# A nanobody interface with a bacterial N-acetyltransferase

The starting design was a 114-residue nanobody directed at an N-acetyltransferase from Gammaproteobacteria. Every structure and binding outcome here was computed, and none was measured. Numbering is sequential along each chain.

Target: MIRPYHPTDSDALLDLWLRASLQAHDFVPETFWYEQLPAMRELYLPQAETLVLEEQGQVLGFASLHEQRLAALFVSPDAQGRGLGSQLLDETKRRRNRLELGVYRANTRAVAFYRAGGFVTLDETRDPHTGQPELTMCWSRQ

Starting design: DVQLQESGGGLVQAGGSLRLSCAASGSISKFFVMGWWRQAPGKEREFVARIEINGNTILADSVKGRFTISIDSAENTLALQMNRLKPEDTAVYYCFAIGLFSYWGQGTQVTVSS

Predicted structure:
Amino acid sequence: MIRPYHPTDSDALLDLWLRASLQAHDFVPETFWYEQLPAMRELYLPQAETLVLEEQGQVLGFASLHEQRLAALFVSPDAQGRGLGSQLLDETKRRRNRLELGVYRANTRAVAFYRAGGFVTLDETRDPHTGQPELTMCWSRQ
Amino acid sequence: DVQLQESGGGLVQAGGSLRLSCAASGSISKFFVMGWWRQAPGKEREFVARIEINGNTILADSVKGRFTISIDSAENTLALQMNRLKPEDTAVYYCFAIGLFSYWGQGTQVTVSS
Repeated sequence: MIRPYHPTDSDALLDLWLRASLQAHDFVPETFWYEQLPAMRELYLPQAETLVLEEQGQVLGFASLHEQRLAALFVSPDAQGRGLGSQLLDETKRRRNRLELGVYRANTRAVAFYRAGGFVTLDETRDPHTGQPELTMCWSRQ
Repeated sequence: DVQLQESGGGLVQAGGSLRLSCAASGSISKFFVMGWWRQAPGKEREFVARIEINGNTILADSVKGRFTISIDSAENTLALQMNRLKPEDTAVYYCFAIGLFSYWGQGTQVTVSS
């Protein structure tokens, strides 16, 4: 079930975000992800439209939108391989005619996921947080 | 969106000083982190310095004691004061800002002659 984020979801969502980020980004020091928790709670979440995927009261994934940007999409490591990422992505597409996102080039699983979801690469730059190569990808409704 | 514009680069003798500035097209109060990376010819881009919204600053070991990073809120600018410059500091210096999204400037050349 996909539903709107409520502030009471904050701790569960951030725990999920941290675990998923650590799993997907072994090319980035772990301390970076812990250091981003205050910004996630205080800067990013309050400014985004966030959708929560839950089953039986348990948060299994979320996606965050800001304007035409998909700012985040994460699935719990314990719930991957069940098509939940695709369900979240489809829900974000229902809310926008165009989506733009950034994804680290080294996160080849995420790059493949977005390409299968109809995203194309527009550009490559470097993320100033980590110095890692980052792709800008875009999807538009046909 | 946000545009970042560097200025203050140029040619300077070893031991000299330069002050780089980075102007933002929008209010810098929306950024959590601002800072500088640099790229020397044939090398990877490397971290130089950052300043966080709480005023905390981090500098790379290679520039500690020589460089100072600051924000001028009245001018809506980020600054990098570079003292005791060495030929090894020769690079293109890129401003960055991090808020909801991340932004880079186009870079300014700094050349330190021996």

The binder lay across the target's 126–131 segment. Its W37 and W104 hydrogen-bonded to the backbone of target P128 and R126, respectively, and its E44 formed a salt bridge with R126. CDR3 ran from P128 and H129 to target Y44, H66 and R69, while binder F32 in CDR1 rested on target A39 and L43.

Mutations below refer to the binder. Each mutant was built on and compared with the incumbent, the best design up to that point.

## CDR3 and the surface beneath it

The first mutant combined F32L, G99V and L100I. F32 had touched target A39 and L43, the G99 backbone had hydrogen-bonded to Y44, and L100 had lain against Y44 and H66. The mutant was predicted to be far less able to bind. No reliable pose emerged, leaving the cause unresolved.

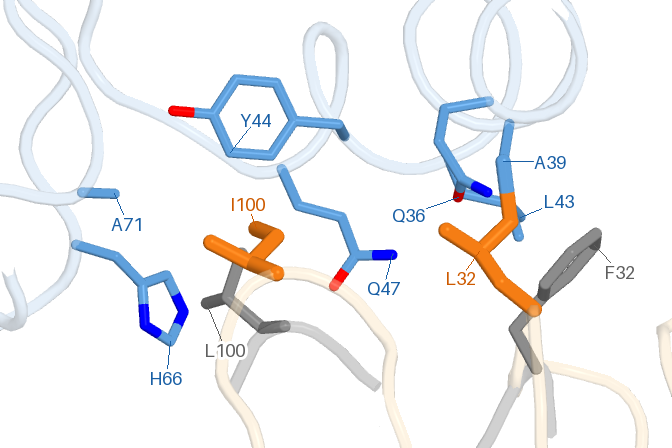
L100I and F32L near target L43, Y44 and H66, with old side chains gray, new ones orange and target residues blue. Dashes in these pictures mark polar contacts in a single prediction; the text goes by what most predictions agree on, which may be fewer bonds.

I98Y and G99W replaced the isoleucine against target P128 and H129 and the glycine bonded to Y44. Predicted affinity fell sharply. The binder could not be placed with confidence, perhaps because two large rings crowded the loop.

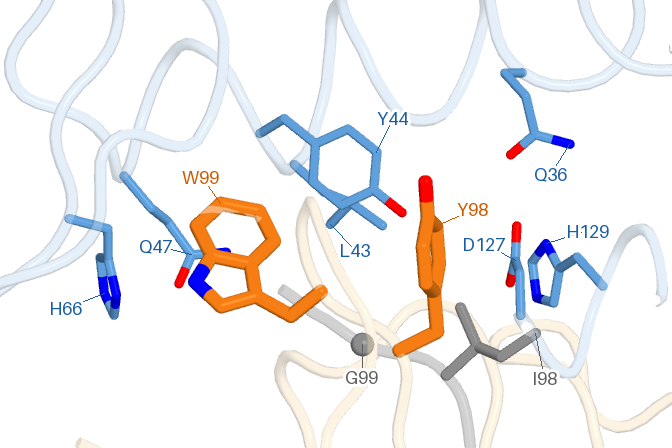
G99W and I98Y near target Y44 and H129.

F96H, G99F and F101L altered the same glycine, the ring against target P128, and the ring against H66 and R69. Together they would make binding much weaker, according to the prediction. The pose was again uncertain, and no single mutation could be blamed.

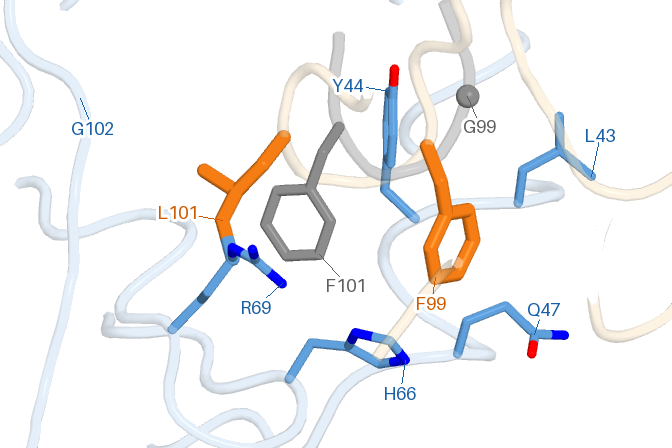
F101L and G99F near target Y44, H66 and R69.

F96I alone changed the phenylalanine resting on target P128. Its computed affinity came out far behind the incumbent's, with no dependable pose. Proline packs well against an aromatic face, which a branched aliphatic side chain probably could not replace.

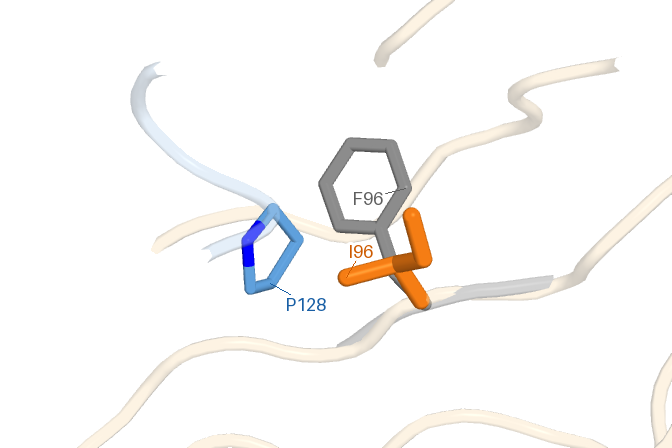
F96I beside target P128, with the mutant laid onto the earlier pose.

I98V removed one carbon from the side chain contacting target P128 and H129. It was expected to leave the binder far better able to bind, and it became the incumbent. V98 kept H129 but left P128. Binder V33 now reached H129 and W37 reached R126, although G99 lost its hydrogen bond to Y44. The smaller residue may have let the binder settle more comfortably against the target loop.

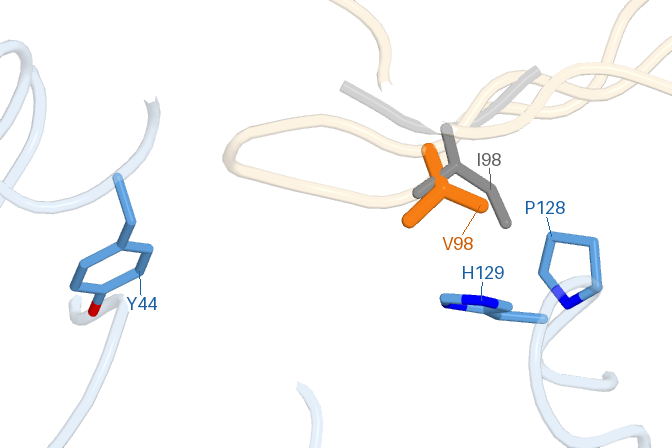
I98V with target Y44, P128 and H129.

T57I and I58Y changed CDR2 residues with no persistent target contact, while L100F changed the leucine now lying on target Y44, Q47 and H66. Modelled affinity held about steady, and the incumbent stayed. F100 added A48 and A71 to its contacts, and Y58 grazed target E35. The contacts did not explain why broader packing brought no gain.

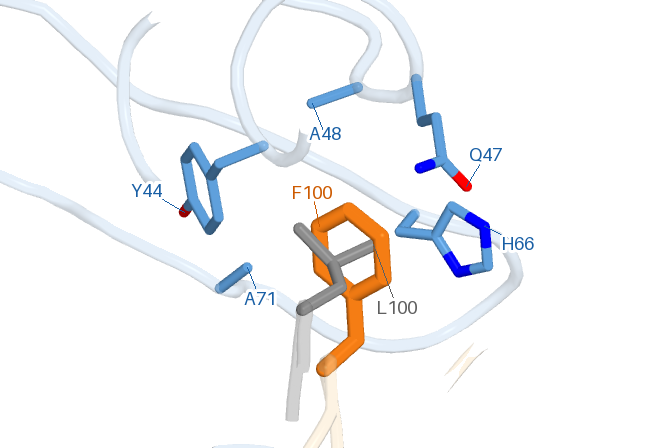
L100F among target Y44, Q47, A48, H66 and A71.

F96L, V98T and S102D involved the ring on target P128, the valine on H129, and a serine that touched P128 and hydrogen-bonded to D127. On this prediction, binding would be much weaker. The pose changed, and although T98 made a backbone hydrogen bond to H129, L96 and D102 held no lasting contact. Both the missing ring and repulsion between D102 and target D127 were plausible causes.

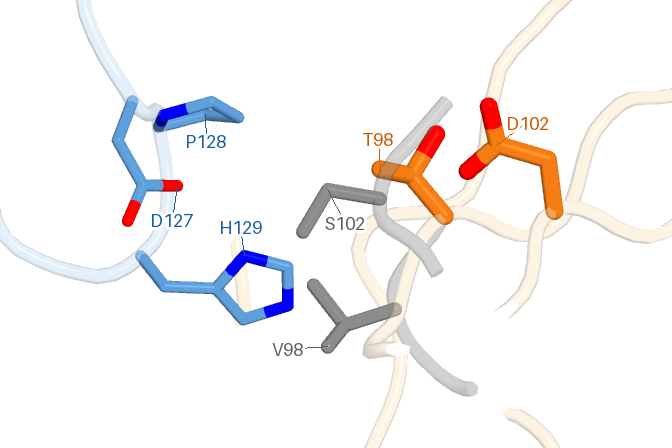
V98T and S102D near target D127, P128 and H129.

The next mutant carried V33S, L100F and F101N. V33 had touched target H129, L100 had touched Y44, Q47 and H66, and F101 had covered H66, R69 and A71. Its predicted affinity came out ahead, and all three mutations were carried forward.

S33 stayed on H129, F100 again extended to A48 and A71, and both N101 and the F100 backbone hydrogen-bonded to R69. Elsewhere, binder F32 gained Y44, I53 gained A39 and R50 formed a salt bridge with E35, while W104 lost its packing against R126. An amide beside arginine and a ring in the neighbouring patch may have complemented each other, but their contributions were not separated.

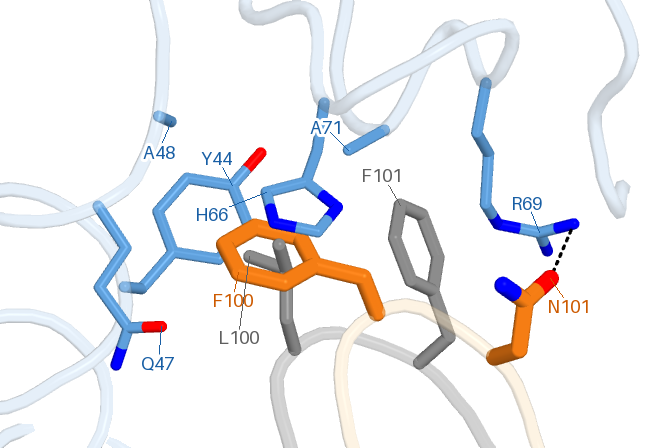
L100F and F101N with target Y44, H66, R69 and A71.

## CDR2 and the target's 35–43 stretch

R50K, E52D and I58H modified the salt bridge to target E35, a glutamate brushing Q36 and H129, and an isoleucine brushing E35. The mutant was predicted to be much less able to bind. K50 retained the salt bridge and H58 still grazed E35, but D52 lost contact and binder W37 left R126. These modest differences did not account for so large a drop.

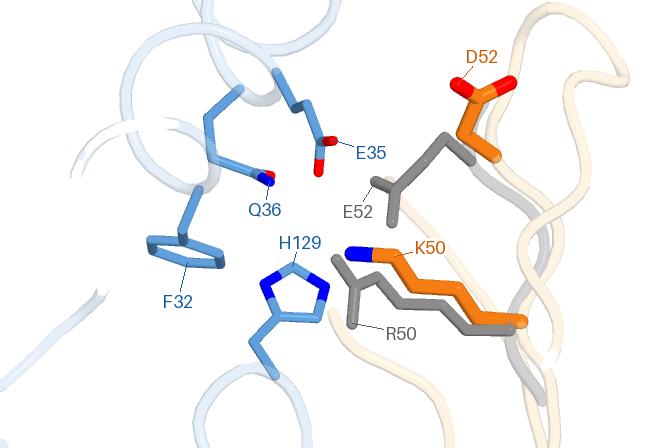
R50K and E52D near target F32, E35, Q36 and H129.

K30R and I53G replaced a CDR1 lysine that skimmed target L43 and an isoleucine packed against A39 and L43. Computed affinity fell. Neither new residue stayed in contact, and removing the side chain at 53 may have cost useful packing.

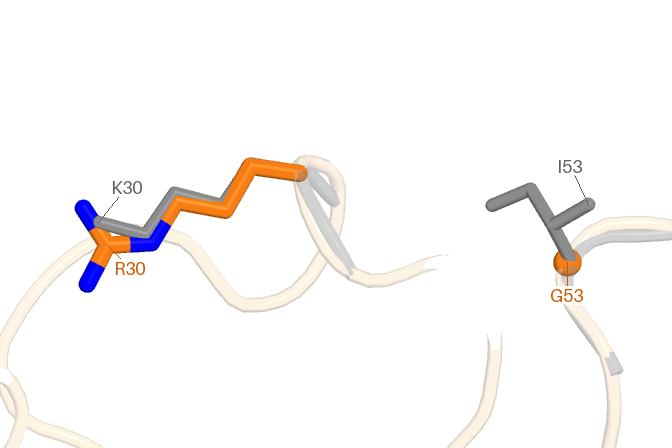
I53G and K30R, with the old binder laid onto the new pose and no target residue close enough to draw.

R50L, I58L and N101L changed the salt bridge and light contact with target E35, along with the hydrogen bond to R69. The prediction was for much weaker binding. L50 only brushed H129, L58 made no consistent contact, and L101 lay against R69 without bonding to it. The loss of polar partners for E35 and R69 probably contributed.

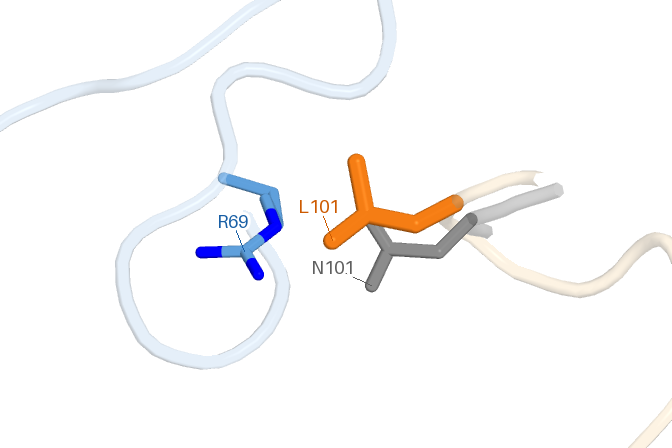
N101L beside target R69.

I53Q and G99D changed the isoleucine on target A39 and L43 and a glycine that no longer held any steady contact. Modelled affinity came out ahead, making this mutant the incumbent. Q53 kept L43, and D99 lightly touched Y44. Binder F32 exchanged A39 for Q47, S33 traded packing on H129 for a hydrogen bond, R50 reached H129, and W37 left R126. The gain could not be assigned to either mutation, and the S33 bond had also appeared in mutants that fared worse.

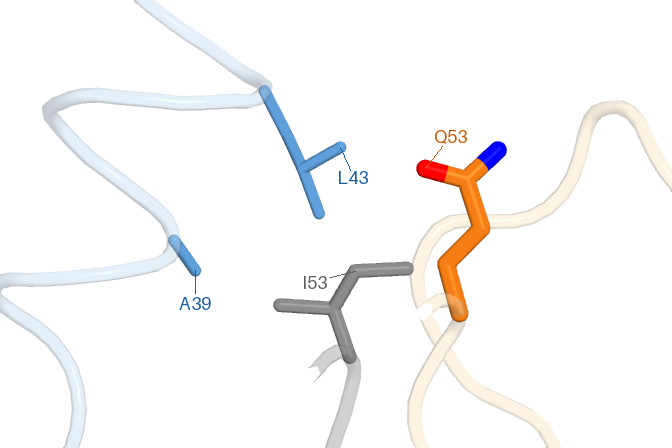
I53Q beside target A39 and L43.

## Around target H129, R69 and D127

S33Y alone replaced the serine bonded to target H129. It was expected to leave the binder far less able to bind. Y33 packed against H129 and hydrogen-bonded to Q36, but binder R50 lost H129 and Q53 lost L43. The bulky ring probably disturbed its neighbours at a position that had accommodated valine and serine.

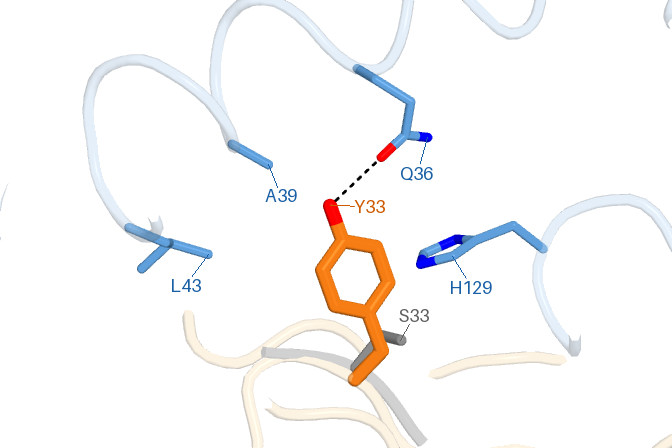
S33Y among target Q36, A39, L43 and H129.

E52D, D99N and N101L altered a glutamate without steady contact, the aspartate grazing target Y44, and the asparagine bonded to R69. Predicted affinity fell. Contacts at 52 and 99 were unchanged, while L101 again lacked the hydrogen bond. That loss was a likely contributor, although N101L was never tested alone.

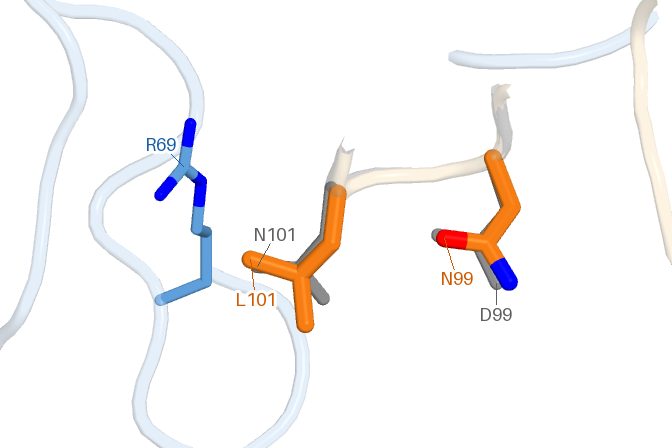
N101L and D99N, with target R69.

S33G and S102K replaced the serines that bonded to target H129 and touched P128, respectively. On this prediction they would make binding about the same, so the incumbent was retained. K102 kept P128 and formed salt bridges with D127 and E134, whereas G33 only skimmed H129, binder R50 left H129 and V98 left P128. The gains and losses may have cancelled.

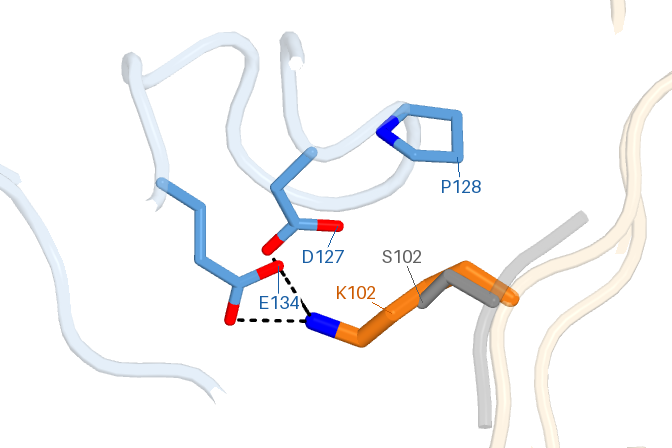
S102K with target D127, P128 and E134.

## What the predictions favor

The best design carried V33S, I53Q, I98V, G99D, L100F and F101N. It had a confidently modelled interface and was predicted to bind far better than the starting design.

Final design: DVQLQESGGGLVQAGGSLRLSCAASGSISKFFSMGWWRQAPGKEREFVARIEQNGNTILADSVKGRFTISIDSAENTLALQMNRLKPEDTAVYYCFAVDFNSYWGQGTQVTVSS

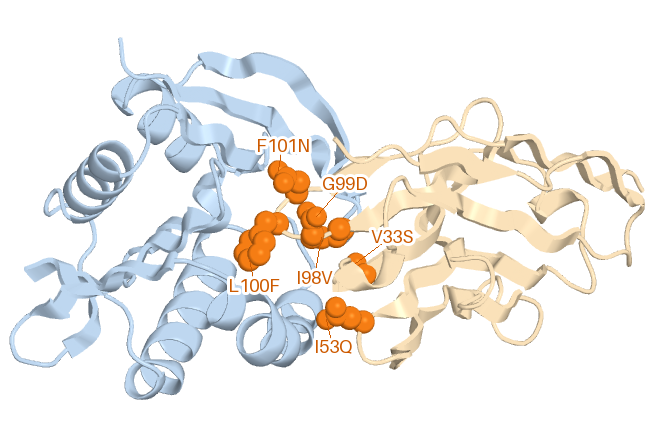
The final complex, with the target pale blue, the binder pale orange and side chains that differ from the start as orange spheres.

At the target's 126–131 segment, the predictions favored aromatic F96 against P128, with compact residues at binder positions 98 and 33 beside H129. Single mutations supported phenylalanine over isoleucine at 96, valine over isoleucine at 98, and serine over tyrosine at 33. Binder W37, W104 and E44 supplied hydrogen bonds and a salt bridge here but were never varied.

Across the rest of the site, the favored combination placed binder F100 among target Y44, Q47, A48, H66 and A71, polar N101 against R69, and F32 and Q53 against L43.

The predictions argued against losing the ring at 96 or adding bulk at 33. More tentatively, because the mutations came in groups, they disfavored valine or aromatic residues at 99, leucine at 101, aspartate at 52 or 102, glycine at 53, and replacing R50.